# Side-chain preferences of a minibinder against the toxin CcdB

Target, toxin CcdB from Pseudomonadota: MRCNAPRANGRPSLRRTAPSPTSSPHLLTDQFDVYANVGQNKNIPYVVVVQSKIFDAAPRRVVIPLVRKSTQSPTPSRVTPELTVAGHSVILQPLETTSVPLAVLNKPAGTLKDQGQLIIDALEELFTRSFG

Starting design, a 93-residue minibinder: SELVRDFKRKLEAVMKINGITSPEDKEEFIRIFAEVVKEYDPNDLVGFYNELWEKMSKRFGEKVMAHLNLLLNRFSEEELKRILSELKREYSQ

Computed backbone of the complex, before any changes:
Amino acid sequence: MRCNAPRANGRPSLRRTAPSPTSSPHLLTDQFDVYANVGQNKNIPYVVVVQSKIFDAAPRRVVIPLVRKSTQSPTPSRVTPELTVAGHSVILQPLETTSVPLAVLNKPAGTLKDQGQLIIDALEELFTRSFG
Amino acid sequence: SELVRDFKRKLEAVMKINGITSPEDKEEFIRIFAEVVKEYDPNDLVGFYNELWEKMSKRFGEKVMAHLNLLLNRFSEEELKRILSELKREYSQ
């Protein structure tokens, strides 16, 4: 069975003014990019993309919800760290990880790349700690 | 190898996170995972992922596969290829 890649050179242009890489940018996300959550749960204002570029050809993106920090929110922990998005405090919820079609990610809200180590540490903690 | 042991520990964590804890459910999860790994083509890692997505989502739902994707993201492309090649050999015995 095969693969995607042999057909990836969809360059209709015969001239080499360079097939523009911008022909696909609205179909791509980078790891740790943040999007406004389009769902109805106002306690989840954002999601963060955690899918690596290896799987960019896939039609979906794996995201982790970012819940609004409030006096009613869960206490942060190593697995559920507090992060900052656009000046707002949010809490990462890795147990609620889900996937969405790429087209749903249409309201960019910044990036958590500069806080990426907190996310990486949370995921490592998730998989090495005892959920058992 | 150490890399494969780490992968297997994380695979167990994915099952526990998703409530796949009975012997019957664990056996089914591993059977599906092994089925996809046995057909792994090192030149088509995305094809492996898409097939895994299809089969795991069908049996266990998309949340399980979302957590499996998180697991896969913990490894580089080269590490994943080594893991999957070793597991393919192991599962094909």
């Amino acid at each position: 069975m095969r693969c995607n890649a042999p057909r990836a050179n969809g360059r209709p242009s015969l001239r080499r003014t360079a097939p523009s890489p911008t022909s696909s940018p609205h179909l791509l996300t980078d790891q740790f990019d943040v999007y406004a959550n389009v769902g109805q749960n106002k306690n989840i204002p954002y999601v963060v993309v955690v899918q690596s570029k290896i799987f960019d050809a896939a039609p979906r993106r794996v995201v982790i919800p970012l819940v609004r920090k409030s006096t009613q929110s869960p206490t942060p922990s190593r697995v559920t760290p507090e992060l900052t998005v656009a000046g707002h405090s949010v809490i990462l919820q890795p147990l609620e990880t889900t996937s969405v079609p790429l087209a749903v990610l249409n309201k960019p809200a910044g990036t958590l790349k500069d806080q990426g180590q907190l996310i990486i540490d949370a995921l490592e903690e998730l998989f090495t700690r005892s959920f058992g | 190898s150490e890399l494969v042991r780490d992968f297997k520990r994380k695979l167990e964590a994915v099952m526990k996170i998703n409530g796949i804890t009975s012997p019957e459910d664990k056996e089914e999860f591993i059977r599906i995972f092994a089925e996809v790994v046995k057909e792994y083509d090192p030149n088509d890692l995305v094809g492996f992922y898409n097939e895994l997505w299809e089969k795991m989502s069908k049996r266990f739902g998309e949340k399980v596969m979302a957590h499996l994707n998180l697991l896969l993201n913990r490894f580089s492309e080269e590490e994943l290829k080594r893991i999957l090649s070793e597991l393919k050999r192991e599962y094909s015995q």

The site on CcdB combined a helical stretch containing L123, E124, L126 and F127, strand residues including R60, V62, T98 and S99, and loop segments from V50 to P59 and from P94 to T97. In the starting design, binder helix 1 lay against the target's F127, and helix 3 ran from the target's I54 and F55 toward R60 and V62. Helix 4 crossed the middle of the site, and the start of helix 5 met the target's I54.

All structures and changes in binding described here were computed, and none was measured. Each trial applied one or two mutations to the incumbent, the best design up to that point.

## Helix 1, helix 3 and the rim of the site

When V14→A + D44→L was put into the binder, predicted affinity fell sharply, and the variant could not be placed reliably on the target. The binder's V14 had rested on the target's F127, while D44 lay in a loop with no stable target contact. A smaller side chain against the ring or a lost loop charge could each have been responsible.

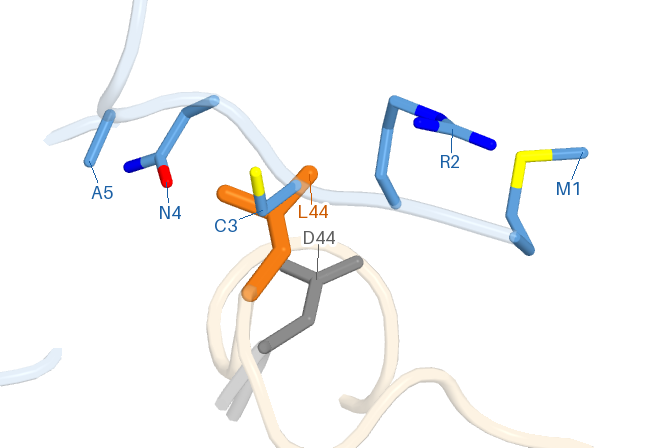
D44→L overlaid on the incumbent's pose near target residues M1 to A5, with the old side chain gray, the new one orange and the target's residues blue. Only one of the repeated predictions is pictured each time, with dashes for its possible hydrogen bonds; the description keeps to bonds found in a majority of the models.

For N50→L, predicted binding was much lower. The asparagine, on helix 3, had grazed the target's A58 and P59, and the leucine grazed only P59. Elsewhere, the binder's I17 left the target's F127, and its E62 gained a hydrogen bond to the target's S99. Leucine may have added hydrophobic surface with little to bury it against, although these shifts hardly accounted for so large a loss.

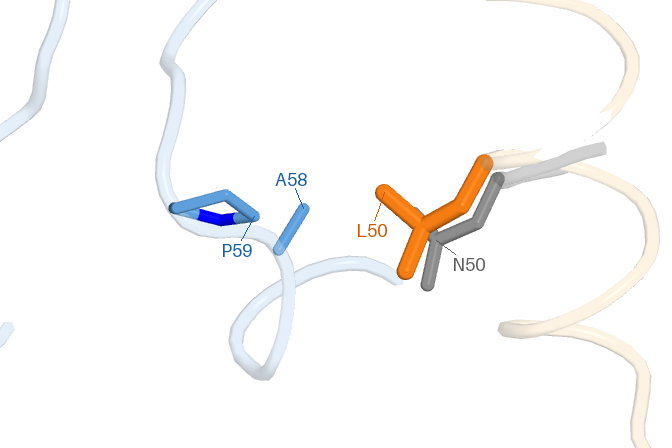
N50→L beside the target's A58 and P59.

The predicted change in binding for V14→M was negligible, and the starting design remained the incumbent. Methionine lay against the target's F127 as valine had, amid small gains and losses around the target's I54 and F55. Either nonpolar side chain apparently sufficed to cover the aromatic ring.

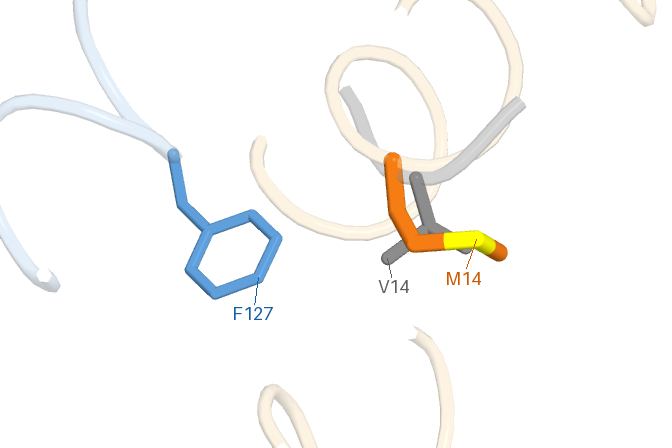
V14→M with the target's F127.

The L80→S variant's modelled affinity was far below the incumbent's. This helix 5 leucine had only brushed the target's I54 and F55, and serine kept no consistent contact. The binder's Y49 and N73 also lost their packing on the target's A58 and Q51, respectively. Leucine may therefore have supported this edge of the interface more than its light contact suggested.

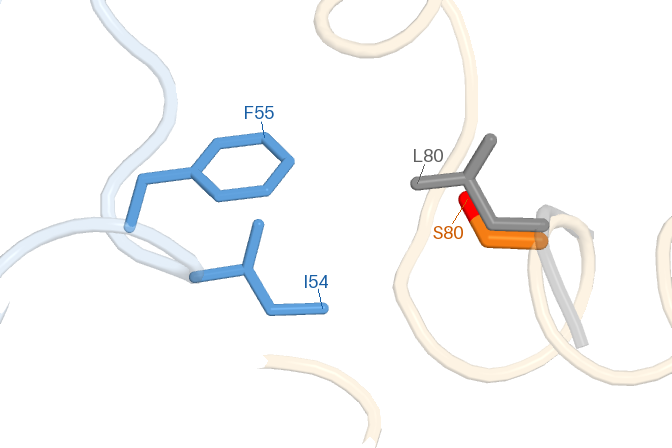
L80→S near the target's I54 and F55.

## The central patch and the loop before helix 3

Introducing W53→S + L70→I caused a steep drop in predicted affinity and left no dependable model of the complex. The binder's W53 had covered the target's R60, V62 and S99, and its L70 had sat among the target's V50, V62, T97, L123 and F127. Serine removed a broad ring, and isoleucine moved a branch close to the helix backbone. Either could have spoiled the fit.

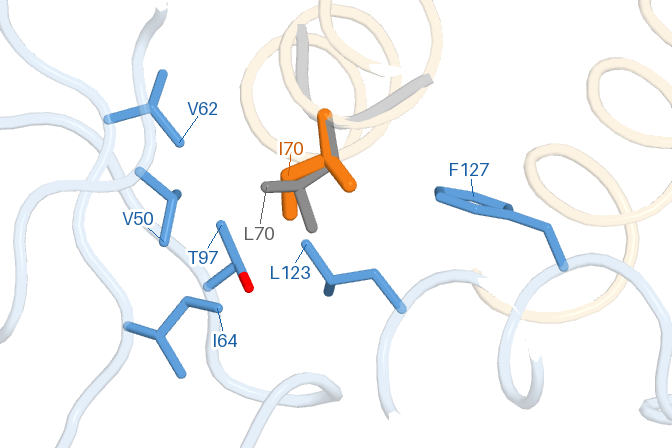
L70→I overlaid on the incumbent's pose among the target's V50, V62, I64, T97, L123 and F127.

For L45→M, computed binding was steady, and the mutation was not kept. Leucine, at the start of helix 3, had packed against the target's I54, and methionine reached F55 as well. This hydrophobic edge seemed to accept either shape without rewarding the longer reach.

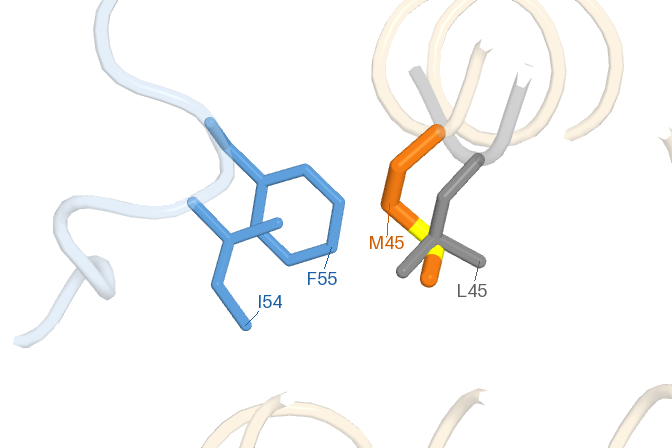
L45→M beside the target's I54 and F55.

The predicted effect of L70→Y was a large decrease in binding, with no trustworthy placement on the target. Leucine had occupied the largely nonpolar hollow between the target's V50, V62, T97, L123 and F127. A rigid ring tipped with a hydroxyl was probably too large and too polar for that space.

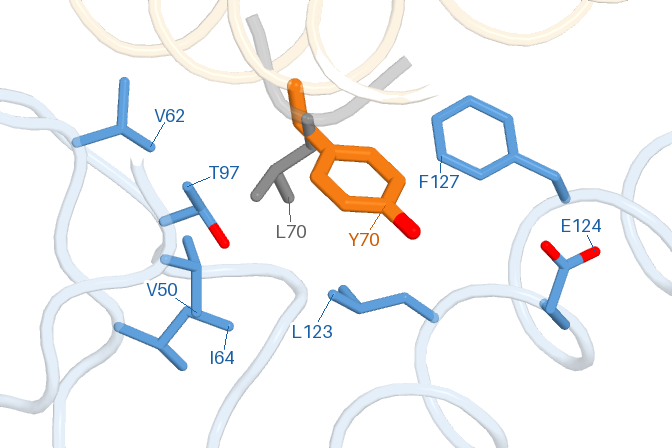
L70→Y among the target's V50, V62, I64, T97, L123, E124 and F127.

Compared with the incumbent, the D44→I + W53→H variant had much weaker predicted affinity, and its position on the target was uncertain. Histidine offered a smaller, more polar ring than tryptophan for covering the target's R60, V62 and S99. The binder's loop aspartate was replaced at the same time, however, so the loss could not be assigned to position 53 alone.

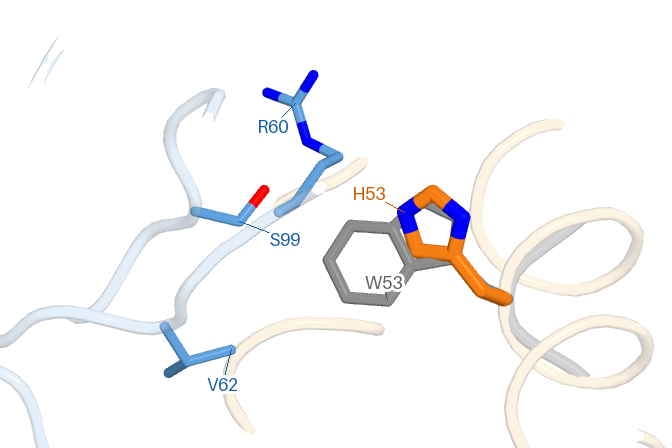
W53→H overlaid on the incumbent's pose by the target's R60, V62 and S99.

When D41→L was placed in the binder, expected affinity fell steeply, and no well-defined complex emerged. D41 had made no lasting contact with the target, so the interface offered no explanation. Aspartates often stabilise turns, and this one may have helped shape the loop leading into helix 3.

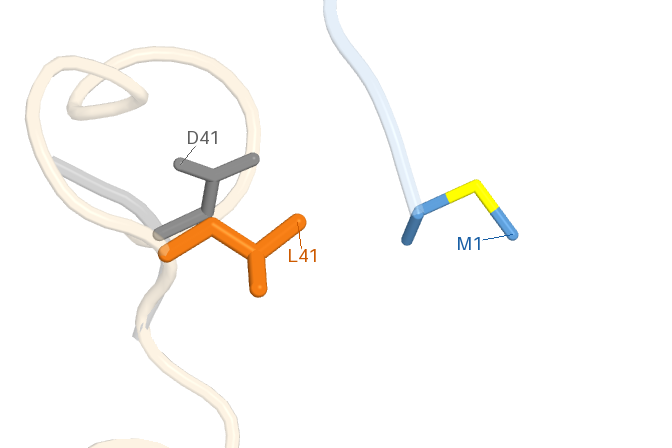
D41→L overlaid on the incumbent's pose near the target's M1.

For A13→W + D44→Y, predicted binding was far lower, and the binding geometry was left unresolved. The binder's A13 had fitted against the target's F127, where tryptophan may have lacked room. Yet D44 had again been exchanged for a bulky, uncharged residue, and every such variant had fared badly, so the loop remained an equally plausible cause.

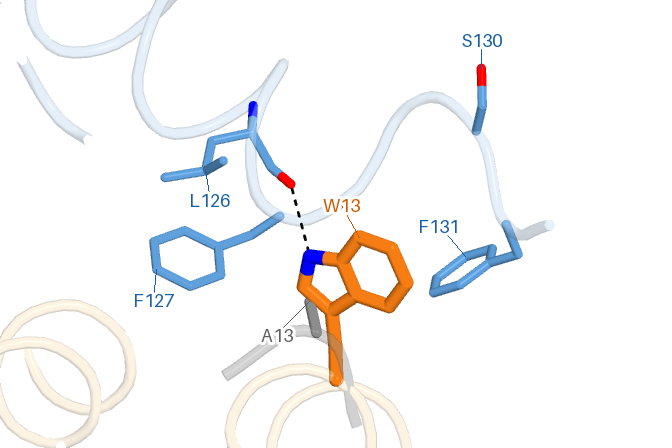
A13→W beside the target's L126, F127, S130 and F131.

The computed change for A66→S was a large loss of binding, and the variant had no reliable bound arrangement. The alanine, on helix 4, had nestled against the target's V62, T97 and T98. Serine is only slightly larger, but burying a hydroxyl without a partner is costly, and serine also favors helices less than alanine does.

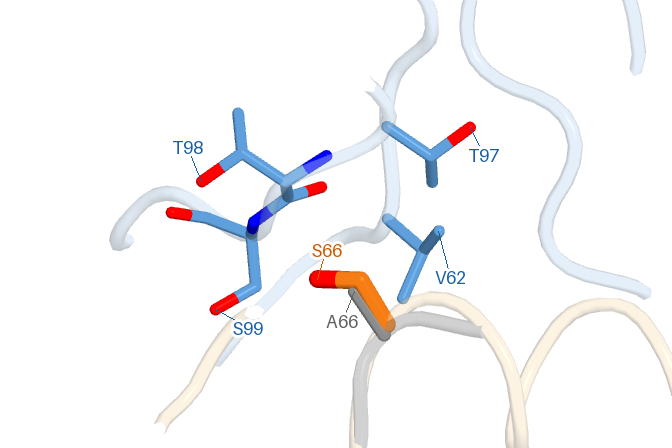
A66→S overlaid on the incumbent's pose against the target's V62, T97, T98 and S99.

## Helix 4 and its surroundings

The S76→V variant appeared to bind far more weakly than the incumbent in the prediction, which could not settle its placement. S76, in the link between helices 4 and 5, had made only glancing contact with the target's I54. Serine in such a position often caps the following helix, a role valine cannot fill, so the cause may have lain within the binder.

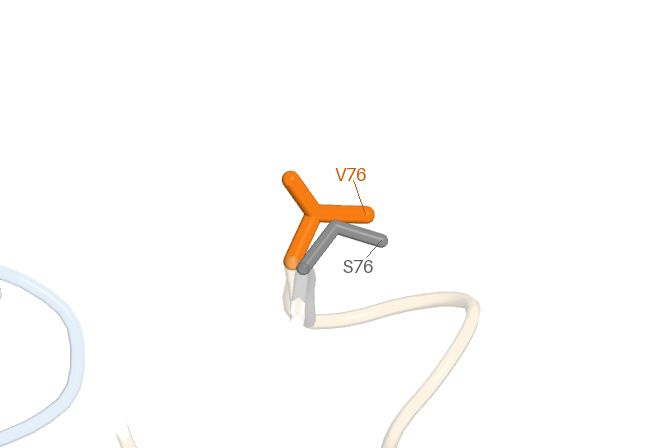
S76→V overlaid on the incumbent's pose, with no target residue close enough to be drawn.

Putting L71→Y + L80→R into the binder lowered predicted affinity greatly. Tyrosine packed against the target's F127, which L71 had only skimmed, while the binder's I17 lost that ring. Arginine grazed the target's S52, I54 and F55, bringing a charge to a mostly hydrophobic edge. The result was consistent with the earlier loss on making position 80 polar, though the tyrosine could also have contributed.

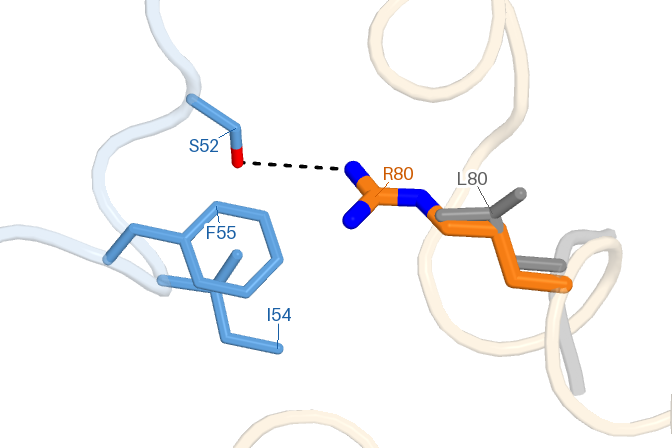
L80→R near the target's S52, I54 and F55.

For L11→M, predicted binding was higher, and this variant became the incumbent. Neither side chain at this helix 1 position had a persistent target contact. Elsewhere, the binder's N73 and L80 settled on the target's F55 and its R74 on the target's L123, while I17 left the target's F127 and L72 loosened from F55. Methionine may have adjusted how the binder's helices packed together, but V14→M had caused similar shifts without benefit, so the contacts did not explain the gain.

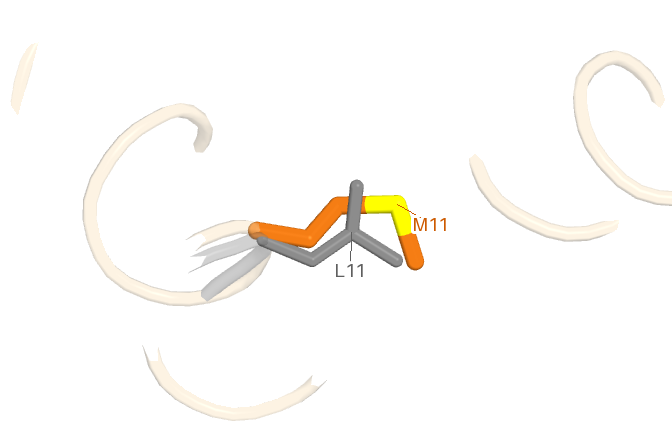
L11→M, with no target residue close enough to be drawn.

The predicted change for H67→F was an increase in binding, and the mutation was carried forward alongside M11. In the incumbent, histidine had hydrogen-bonded to the backbone of the target's P94 and L95 and packed on L95. Phenylalanine gave up those bonds and packed on both L95 and T97. Nonpolar coverage of this target loop was apparently worth more than bonds that had to compete with water.

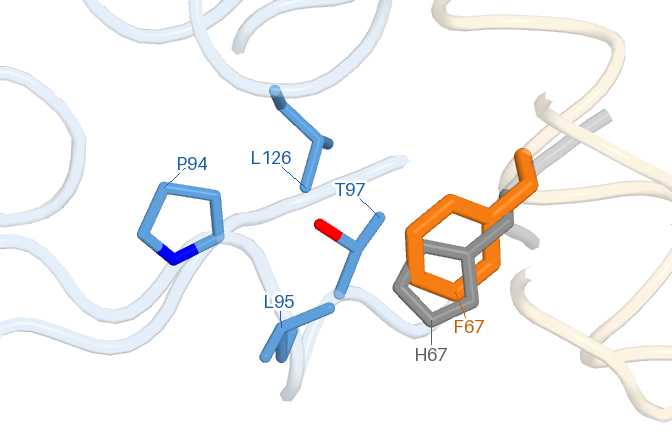
H67→F with the target's P94, L95, T97 and L126.

Relative to the new incumbent, the L72→Y variant's computed affinity was much lower, and no convincing complex was obtained. The binder's L72 had only lightly touched the target's F55. The larger ring may have crowded that target loop or disturbed the binder's own packing.

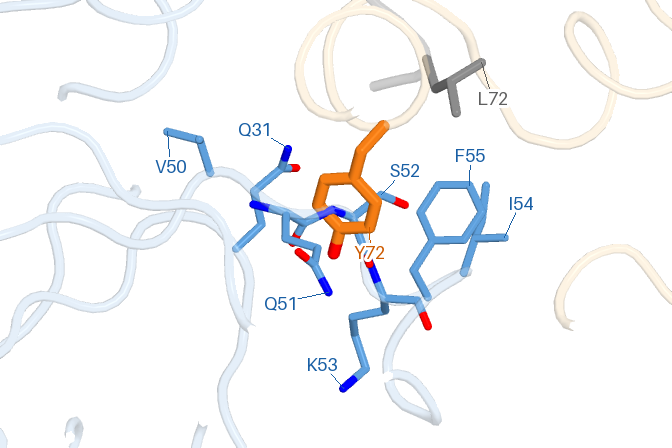
L72→Y overlaid on the incumbent's pose near the target's Q31 and V50 to F55.

When R74→S was introduced, predicted affinity fell. The arginine, on helix 4, had lain along the target's L123, E124 and F127 and formed a salt bridge with E124. Serine merely grazed F127. Both the charge and the long aliphatic stem were removed, and either could have accounted for the loss.

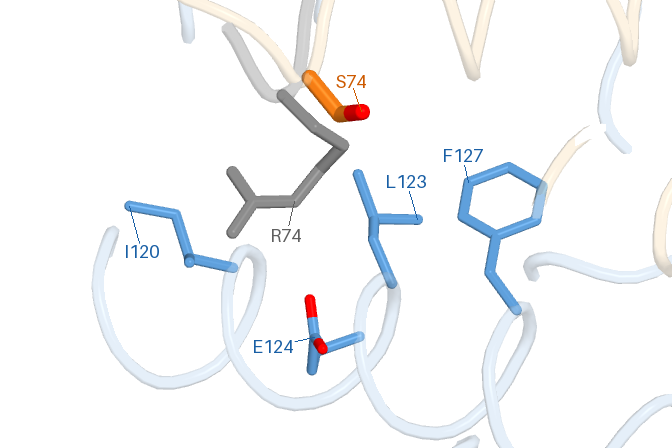
R74→S beside the target's I120, L123, E124 and F127.

For N69→A + N73→S, modelled binding was higher, and both mutations joined the incumbent. Alanine only brushed the target's V62, on which N69 had packed. Serine kept N73's packing on the target's Q51 and its hydrogen bond to the S52 backbone, and added packing on S52. The binder's R74 gained hydrogen bonds to the target's Q31 and V50 backbone. Smaller side chains may have let helix 4 seat more closely, although neither mutation was tested alone.

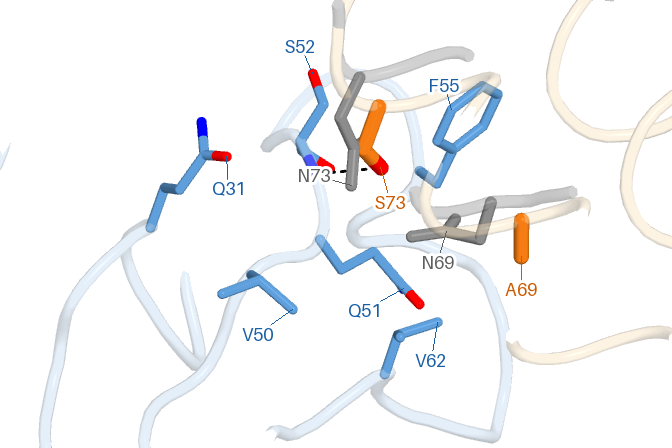
N69→A + N73→S with the target's Q31, V50, Q51, S52, F55 and V62.

The predicted effect of K10→N on binding was essentially nil, and the incumbent was retained. Asparagine still packed on the target's F127 but lost lysine's salt bridge to E124, and the binder's R74 lost its new hydrogen bonds. An unfavorable approach between the binder's D6 and the target's E124 also disappeared, which may have offset these losses.

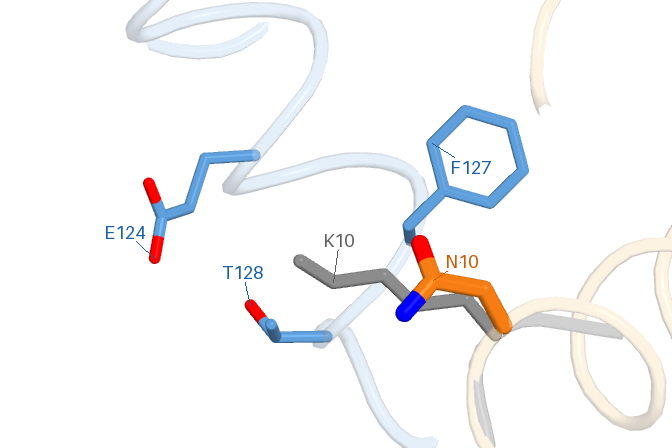
K10→N near the target's E124, F127 and T128.

## What CcdB wants from a binder

The best design carried L11→M + H67→F + N69→A + N73→S. Its interface was modelled with confidence, and its predicted binding was far stronger than that of the starting design.

Final design: SELVRDFKRKMEAVMKINGITSPEDKEEFIRIFAEVVKEYDPNDLVGFYNELWEKMSKRFGEKVMAFLALLLSRFSEEELKRILSELKREYSQ

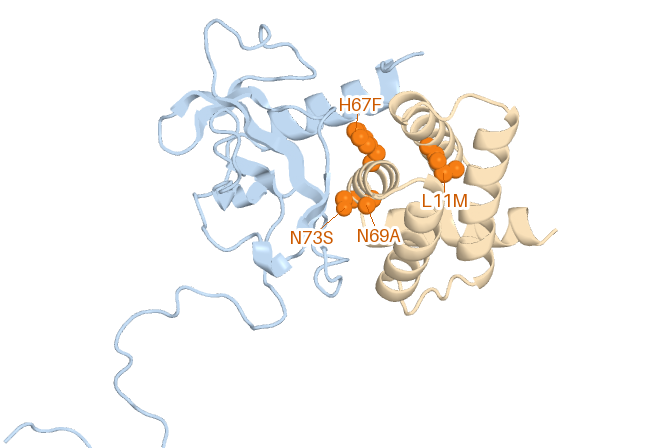
The whole final complex, with the target pale blue, the binder pale orange and the side chains that differ from the start as orange spheres.

The predictions favored a closely fitted, largely nonpolar helix 4. On the binder, this meant leucine at 70 in the hollow by the target's V50, L123 and F127, alanine at 66 against T98, and phenylalanine at 67 over L95, T97 and L126. The small pair A69 and S73 was preferred to asparagines, and arginine at 74 to serine. Methionine at 11 was also favored, for reasons that remained unclear.

Around that centre, binder helix 1 covered the target's F127, with valine or methionine serving at 14, while K10's salt bridge appeared dispensable. The target's I54 and F55 suited aliphatic partners, namely leucine or methionine at binder position 45 and leucine at 72 and 80. The binder's W53 covered the target's R60, V62 and S99, though it was never changed alone.

The predictions argued against tyrosine at binder positions 70 and 72, serine at 66 and 80, and leucine at 50. They also disfavored hydrophobic replacements for the binder's loop residues D41 and S76, and possibly D44, even though these made little or no contact with CcdB.